Scientist: The target is the outer membrane chaperone Skp: MKLWRAIFVWLWLVTPATAQDSGPQILIIDSDRIYYETLYGRRIAAELNAAIEEVQEENDQIVATLTEEERSLTQRRPDMDPVDFRAEADAFDDKVEEVRRVRAAKNIELQTRDAEQRSEFEDRVQGIIANVMIERNAVIVMEQRNVVMSVRAANITDDVIVRVDAELGDGTR

The starting design is an 81-residue minibinder: DDDDDDIRRIREFLEKGGEFGREEAEYFIAEIEELLDELRRSDYKEKKKQIKKKIKSVLKNFRFFYPLYQERARRAFLRNE

The two are predicted to dock like this:
């Protein structure tokens, strides 16, 4: 009797649970929510916002300096030799244009860094989404803005957010 | 609503750039218009907030440099260049 009960317990343990439906699944994500509601995405967004603010503080200091230099040049003009005034005005105009170029390059560098961080985020989140697709026998994941209508159960956005926070934290580990 | 009013004021401000500094103004106009289109297409509040911060940054730079370009053009005109 003990051997017979052991055989029946083993058979019950081997019996697979009822699988979900038999058809291929299409899943839905909201990529904006995944980015802005995860610890990882929020860190990237916060770093961009801080960098924008830092650039603006630097611009404010530069603006104040250039404004004072222009004011000084204007105030000295009546007492300057016309040739000397033209030379200083030309040098100032060159300085302004060089400042503009440098600040434009700073903004491009900022955009490039943000794009690289977003690309890394997307690559790491793609791995998590792929695991959800495997678990649900999904064949396609669609972006929510491209979907006219879906049932709530097809939307995995909340699940992906929870997994990103659990597995990646803010992305620094 | 309030975003539409801000967009209208921005376009009016950029249009007052006139002929002097047109190339520089066109650069800033193109960047602003691209950001406004992105803002219009965005539904998520934190994304909109970040785009508005970028717009504010570009507008502040334009407001600073535009008067300096106008003064440069005035000096060049007075030299008959």

Where do they meet?

Colleague: The binder's third helix and the loop before it lie along a helical surface of Skp, including Tyr36, Ile52, Val96 and many charged residues. Every structure and binding verdict here comes from computation, not experiment. Each trial mutates the best binder so far, the template.

Scientist: What does aspartate in place of Glu24 do, in the binder's second helix?

Colleague: It is predicted to be harmless, without improving the template. Glu24 has no steady partner. The aspartate forms a salt bridge with Skp's Arg100 but also nears its Glu97, so attraction and repulsion may cancel. It is not kept.

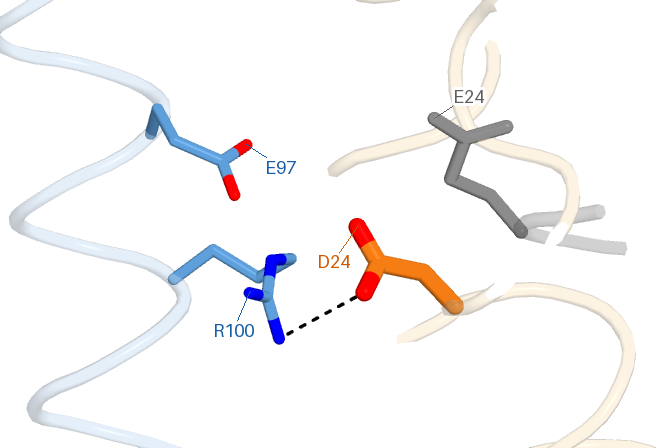
Aspartate in place of Glu24 near Skp's Glu97 and Arg100, with the old side chain gray, the new one orange and target residues blue. Each close-up shows one of several predicted models, with close polar atoms joined by dashes; a bond that most other predictions lack is treated as absent in the text.

Scientist: In the third helix, what about tyrosine in place of Lys53 and lysine in place of Arg72?

Colleague: Predicted affinity falls, so the template stands. Lys53 lies against Skp's Asn49 and Ile52 and pairs with Glu53; tyrosine retains only Asn49. Arg72 touches Skp's Asp93 and pairs with Glu97, while the shorter lysine holds neither. Either loss could matter.

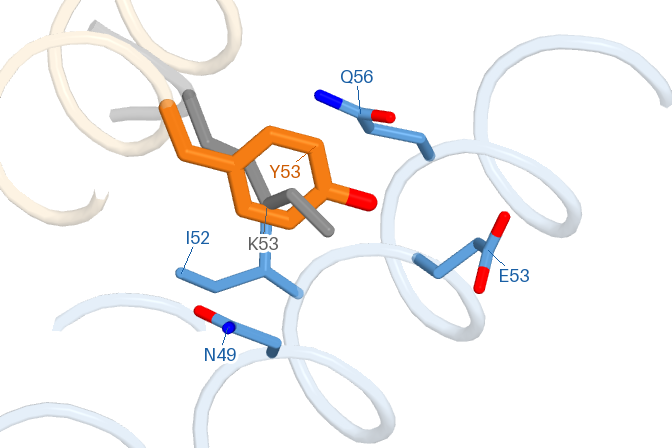
Tyrosine in place of Lys53, with Skp's Asn49, Ile52, Glu53 and Gln56.

Scientist: And glutamine in place of Glu46, histidine in place of Lys53, methionine in place of Phe65 and asparagine in place of Arg72?

Colleague: That set is predicted to be harmful and is dropped. Gln46 still rests on Skp's Tyr36, but His53 and Asn72 give up the salt bridges to its Glu53 and Glu97, and Met65 loses its Val96. New polar contacts elsewhere apparently don't compensate.

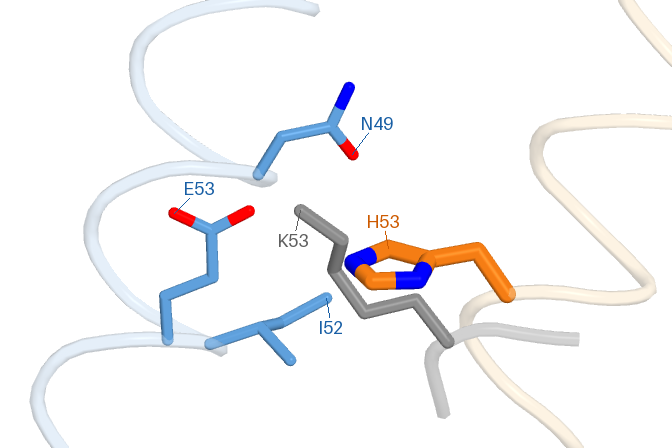
Histidine in place of Lys53 beside Skp's Asn49, Ile52 and Glu53.

Scientist: Suppose we put lysine in place of Tyr44, in the loop, and asparagine in place of Lys47?

Colleague: Predicted affinity falls sharply, and the template is unchanged. Tyr44 sits against Skp's Asp32, Arg33 and Tyr36 and hydrogen-bonds to Glu37, while Lys47 pairs with Asp32. The variant cannot be placed reliably, perhaps because both mutations disturb one anchor.

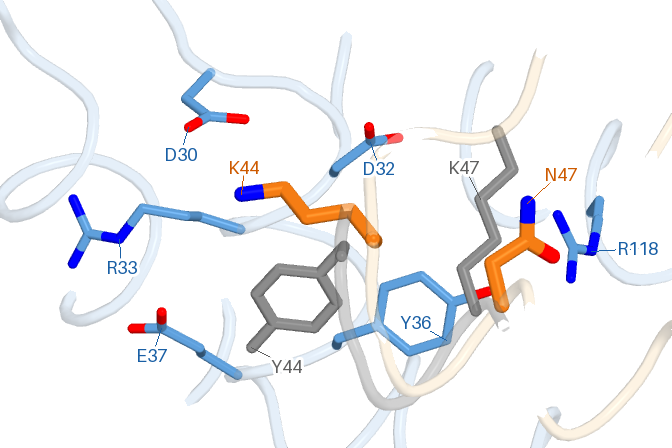
Lysine in place of Tyr44 and asparagine in place of Lys47, near Skp's Asp32, Arg33, Tyr36 and Glu37.

Scientist: What about lysine in place of Tyr44 with methionine in place of Arg72?

Colleague: This pair is predicted to be very harmful and is discarded. Again the binding geometry is uncertain. The shared loss of the ring at 44 is suspicious, but methionine also removes the charge that pairs with Skp's Glu97.

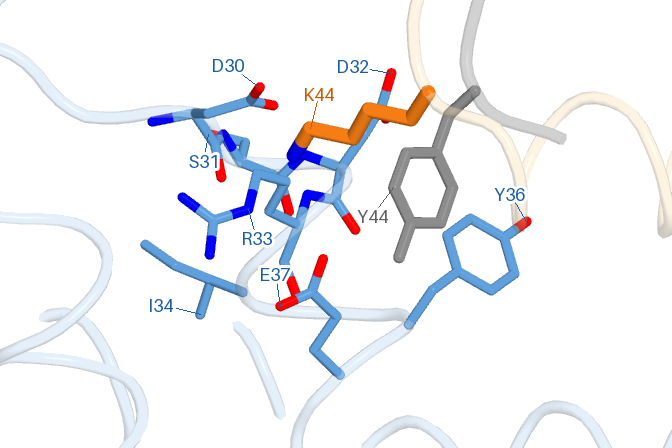
Lysine in place of Tyr44, laid onto the earlier design's pose near Skp's Asp32, Arg33, Tyr36 and Glu37.

Scientist: Take isoleucine in place of both Gln50 and Lys53, aspartate in place of Ser57 and tyrosine in place of Leu68.

Colleague: Predicted affinity falls a long way, so none is retained. In the template, Gln50 hydrogen-bonds to Skp's Tyr36 and Asn49, Ser57 to its Gln56, and Leu68 touches its Val96. Isoleucine side chains can't make hydrogen bonds or salt bridges, but without a dependable model the cause stays open.

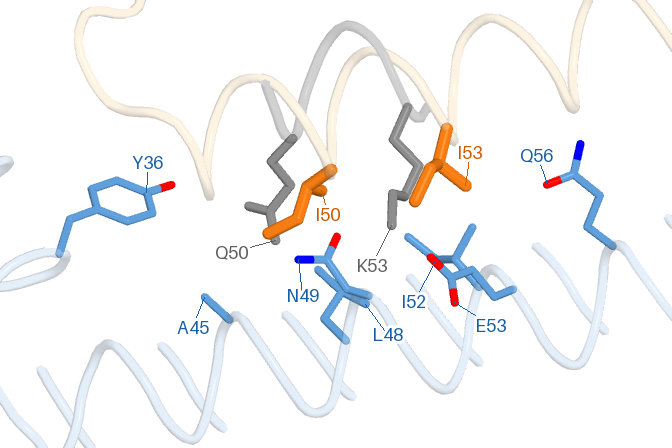
Isoleucine in place of Gln50 and Lys53, with Skp's Tyr36, Asn49, Ile52 and Glu53.

Scientist: How about tyrosine in place of Lys47 and leucine in place of Lys53?

Colleague: Together they are predicted to be harmful, and the template holds. Tyr47 keeps Skp's Tyr36 but cannot form the salt bridge to Asp32. Leu53 keeps Skp's Asn49 but loses Ile52 and Glu53. Charge pairing seems to be surrendered without better packing in return.

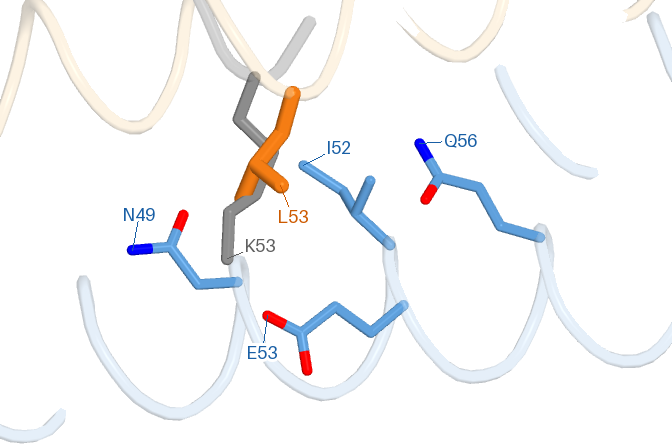
Leucine in place of Lys53 beside Skp's Asn49, Ile52, Glu53 and Gln56.

Scientist: And tyrosine in place of Glu46 and Arg79, glutamate in place of Lys47 and tryptophan in place of Phe65?

Colleague: A steep fall in predicted affinity rules them out. No arrangement is convincing, so explanations are guesses: Glu47 could repel Skp's Asp32, Tyr79 forfeits a salt bridge to its Asp90, and tryptophan may crowd its Val96 and Arg100.

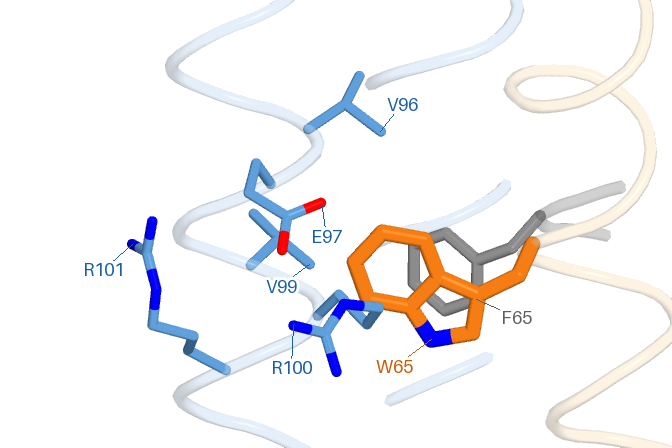
Tryptophan in place of Phe65, laid onto the earlier design's pose near Skp's Val96 and Arg100.

Scientist: What happens with aspartate in place of Glu24 plus phenylalanine in place of Lys53?

Colleague: Predicted affinity rises, and this becomes the template. Asp24 pairs with Skp's Arg100. Phe53 loses the salt bridge but covers both Asn49 and Ile52 on Skp, which tyrosine, histidine and leucine did not. Since Asp24 alone changes little, the ring probably helps, by itself or in combination.

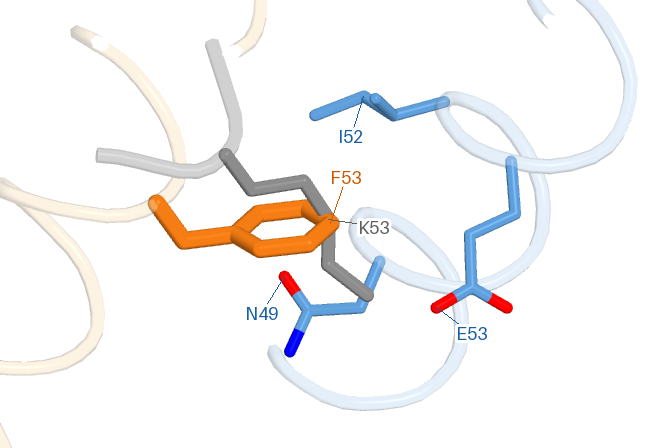
Phenylalanine in place of Lys53 with Skp's Asn49, Ile52 and Glu53.

Scientist: Next, alanine in place of Gln50 and leucine in place of Phe65?

Colleague: They are predicted to be harmful, so both revert. Alanine still touches Skp's Tyr36 but loses the hydrogen bond to Asn49. Leucine meets Skp's Arg100 as phenylalanine does, though with less surface. Either reduction might be responsible.

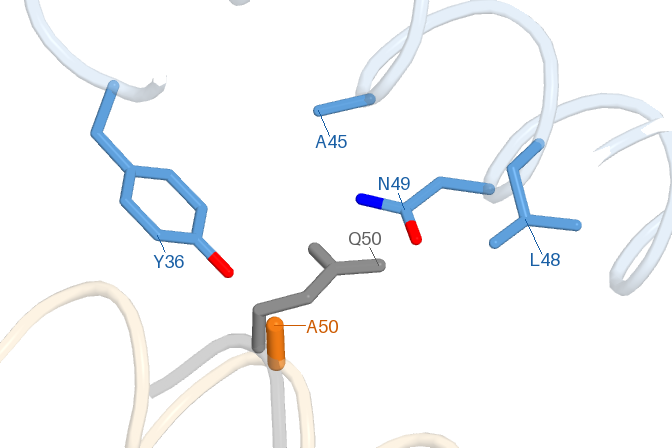
Alanine in place of Gln50 near Skp's Tyr36, Ala45, Leu48 and Asn49.

Scientist: What about phenylalanine in place of Glu71, in the third helix?

Colleague: This single mutation is predicted to be helpful and joins the template. Glu71 has no lasting contact, whereas the ring nestles among Skp's Leu66, Thr67, Glu70, Phe92 and Val96. Burying that largely hydrophobic patch likely outweighs the lost salt bridge between binder Arg75 and Skp's Asp93.

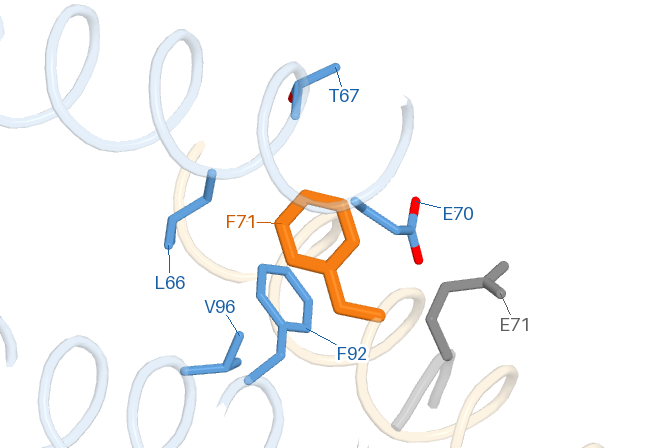
Phenylalanine in place of Glu71 among Skp's Leu66, Thr67, Glu70, Phe92 and Val96.

Scientist: And isoleucine in place of Gly21, in the second helix?

Colleague: Predicted affinity falls, and glycine stays. Neither residue engages Skp, and binder Arg75 even regains its salt bridge, so the contacts don't explain this result.

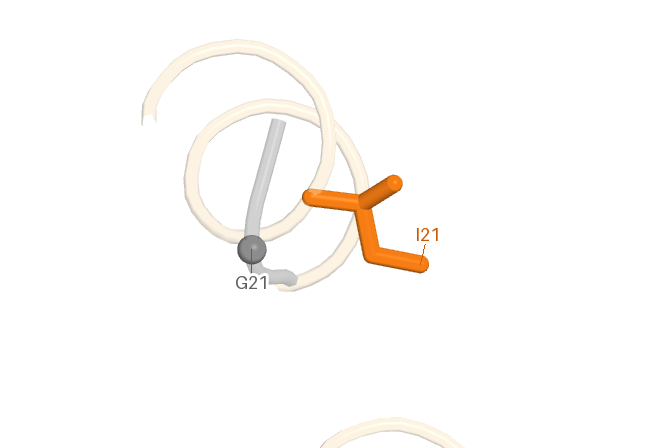
Isoleucine in place of Gly21, with no target residue close enough to draw.

Scientist: Consider histidine in place of Tyr44 and methionine in place of Arg75.

Colleague: Predicted affinity rises, and both carry forward. Histidine preserves a ring against Skp's Arg33 and Tyr36 and the hydrogen bond to Glu37. Methionine keeps arginine's contacts with Skp's Phe92 and Asp93 and adds Leu73 and Ala89. That greasy surface plausibly suits an uncharged chain, though the credit can't be divided.

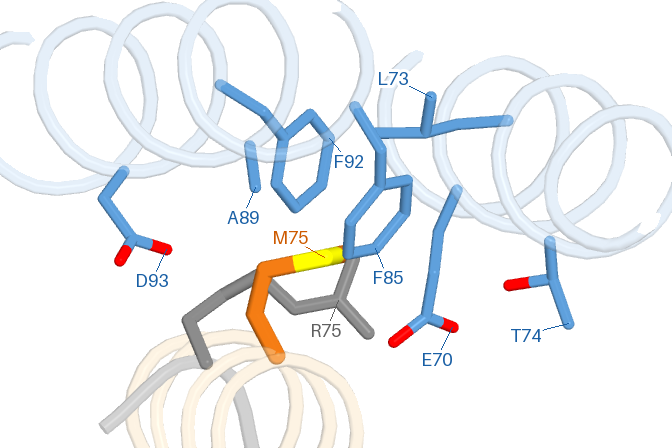
Methionine in place of Arg75 with Skp's Leu73, Ala89, Phe92 and Asp93.

Scientist: What of glutamate in place of Arg8, in the first helix, and methionine in place of Leu78?

Colleague: Predicted affinity holds about level, and the template stays. Position 8 has no steady Skp contact either way. Like leucine, methionine lies against Skp's Thr74, Arg77 and Phe85, suggesting either hydrophobic chain fits.

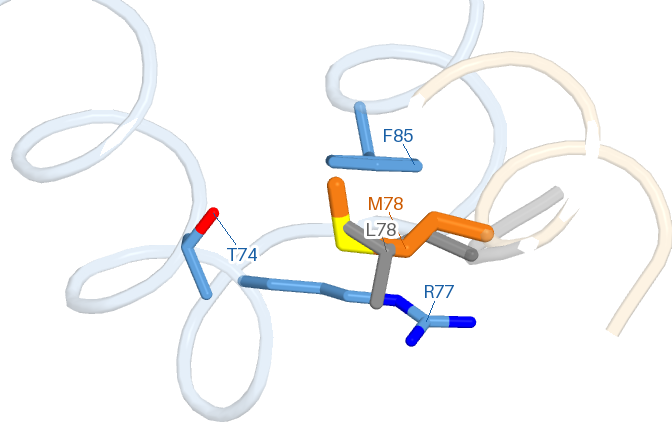
Methionine in place of Leu78 beside Skp's Thr74, Arg77 and Phe85.

Scientist: And asparagine in place of Asp24 with leucine in place of Phe71?

Colleague: The pair is predicted to be harmless but brings no gain, so it isn't adopted. Asp24 now lacks a steady partner, as does asparagine. Leucine covers the ring's patch on Skp except Val96, so hydrophobic bulk may matter more here than aromaticity.

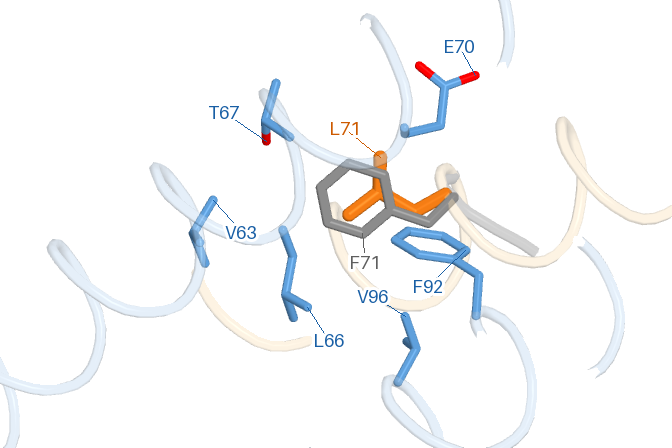
Leucine in place of Phe71 near Skp's Leu66, Thr67, Glu70, Phe92 and Val96.

Scientist: What about glutamate in place of Asp5, isoleucine in place of Gly21, lysine in place of Arg63 and glutamine in place of Pro67?

Colleague: The combination is predicted to be helpful and becomes the template. Positions 5, 21 and 63 make no steady Skp contact. Pro67 only grazes Skp's Val63, whereas glutamine settles against it, and binder Phe71 now reaches it too. Removing proline may regularize the helix, but nothing isolates that effect, and Ile21 alone was predicted to be harmful.

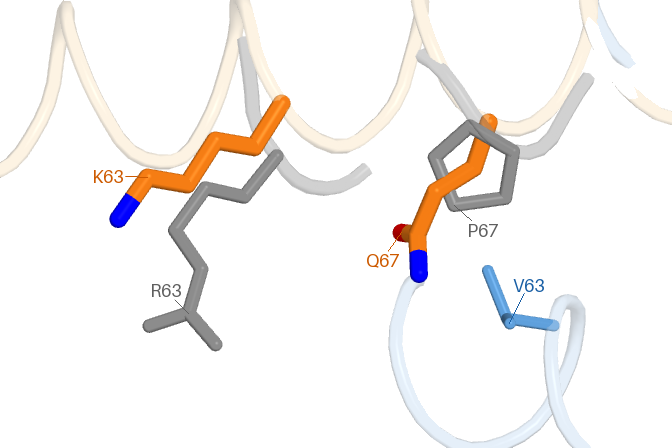
Glutamine in place of Pro67 and lysine in place of Arg63, with Skp's Val63.

Scientist: Which design is best overall?

Colleague: That latest template, with a confident modelled interface and predicted affinity far above the start: DDDDEDIRRIREFLEKGGEFIREDAEYFIAEIEELLDELRRSDHKEKKKQIKFKIKSVLKNFKFFYQLYQFRARMAFLRNE

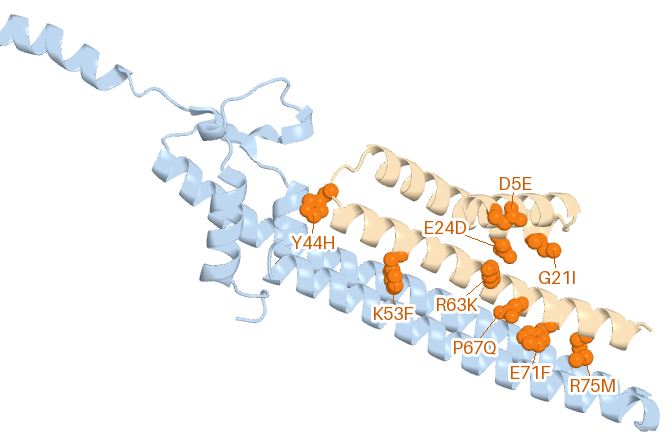
The final complex, with Skp pale blue, the binder pale orange and side chains that differ from the start as orange spheres.

Scientist: So what does Skp want from a binder?

Colleague: The predictions favor a hydrophobic stripe along the third helix: Phe53 over Skp's Asn49 and Ile52, phenylalanine or leucine at 71 by its Leu66 and Phe92, Met75 by its Leu73, and leucine or methionine at 78 against its Phe85. Binder Phe64, Phe65 and Leu68 fill the middle.

They also favor polar anchors: a hydrogen-bonding ring at 44 by Skp's Glu37, Gln50 by its Asn49, and Lys47, Arg72 and Arg79 facing its Asp32, Glu97 and Asp90, respectively. The clearest choice to avoid is glutamate at 71. Lysine at 44, removing those positive charges and shrinking Gln50 or Phe65 also look risky, although that evidence comes from combined mutations.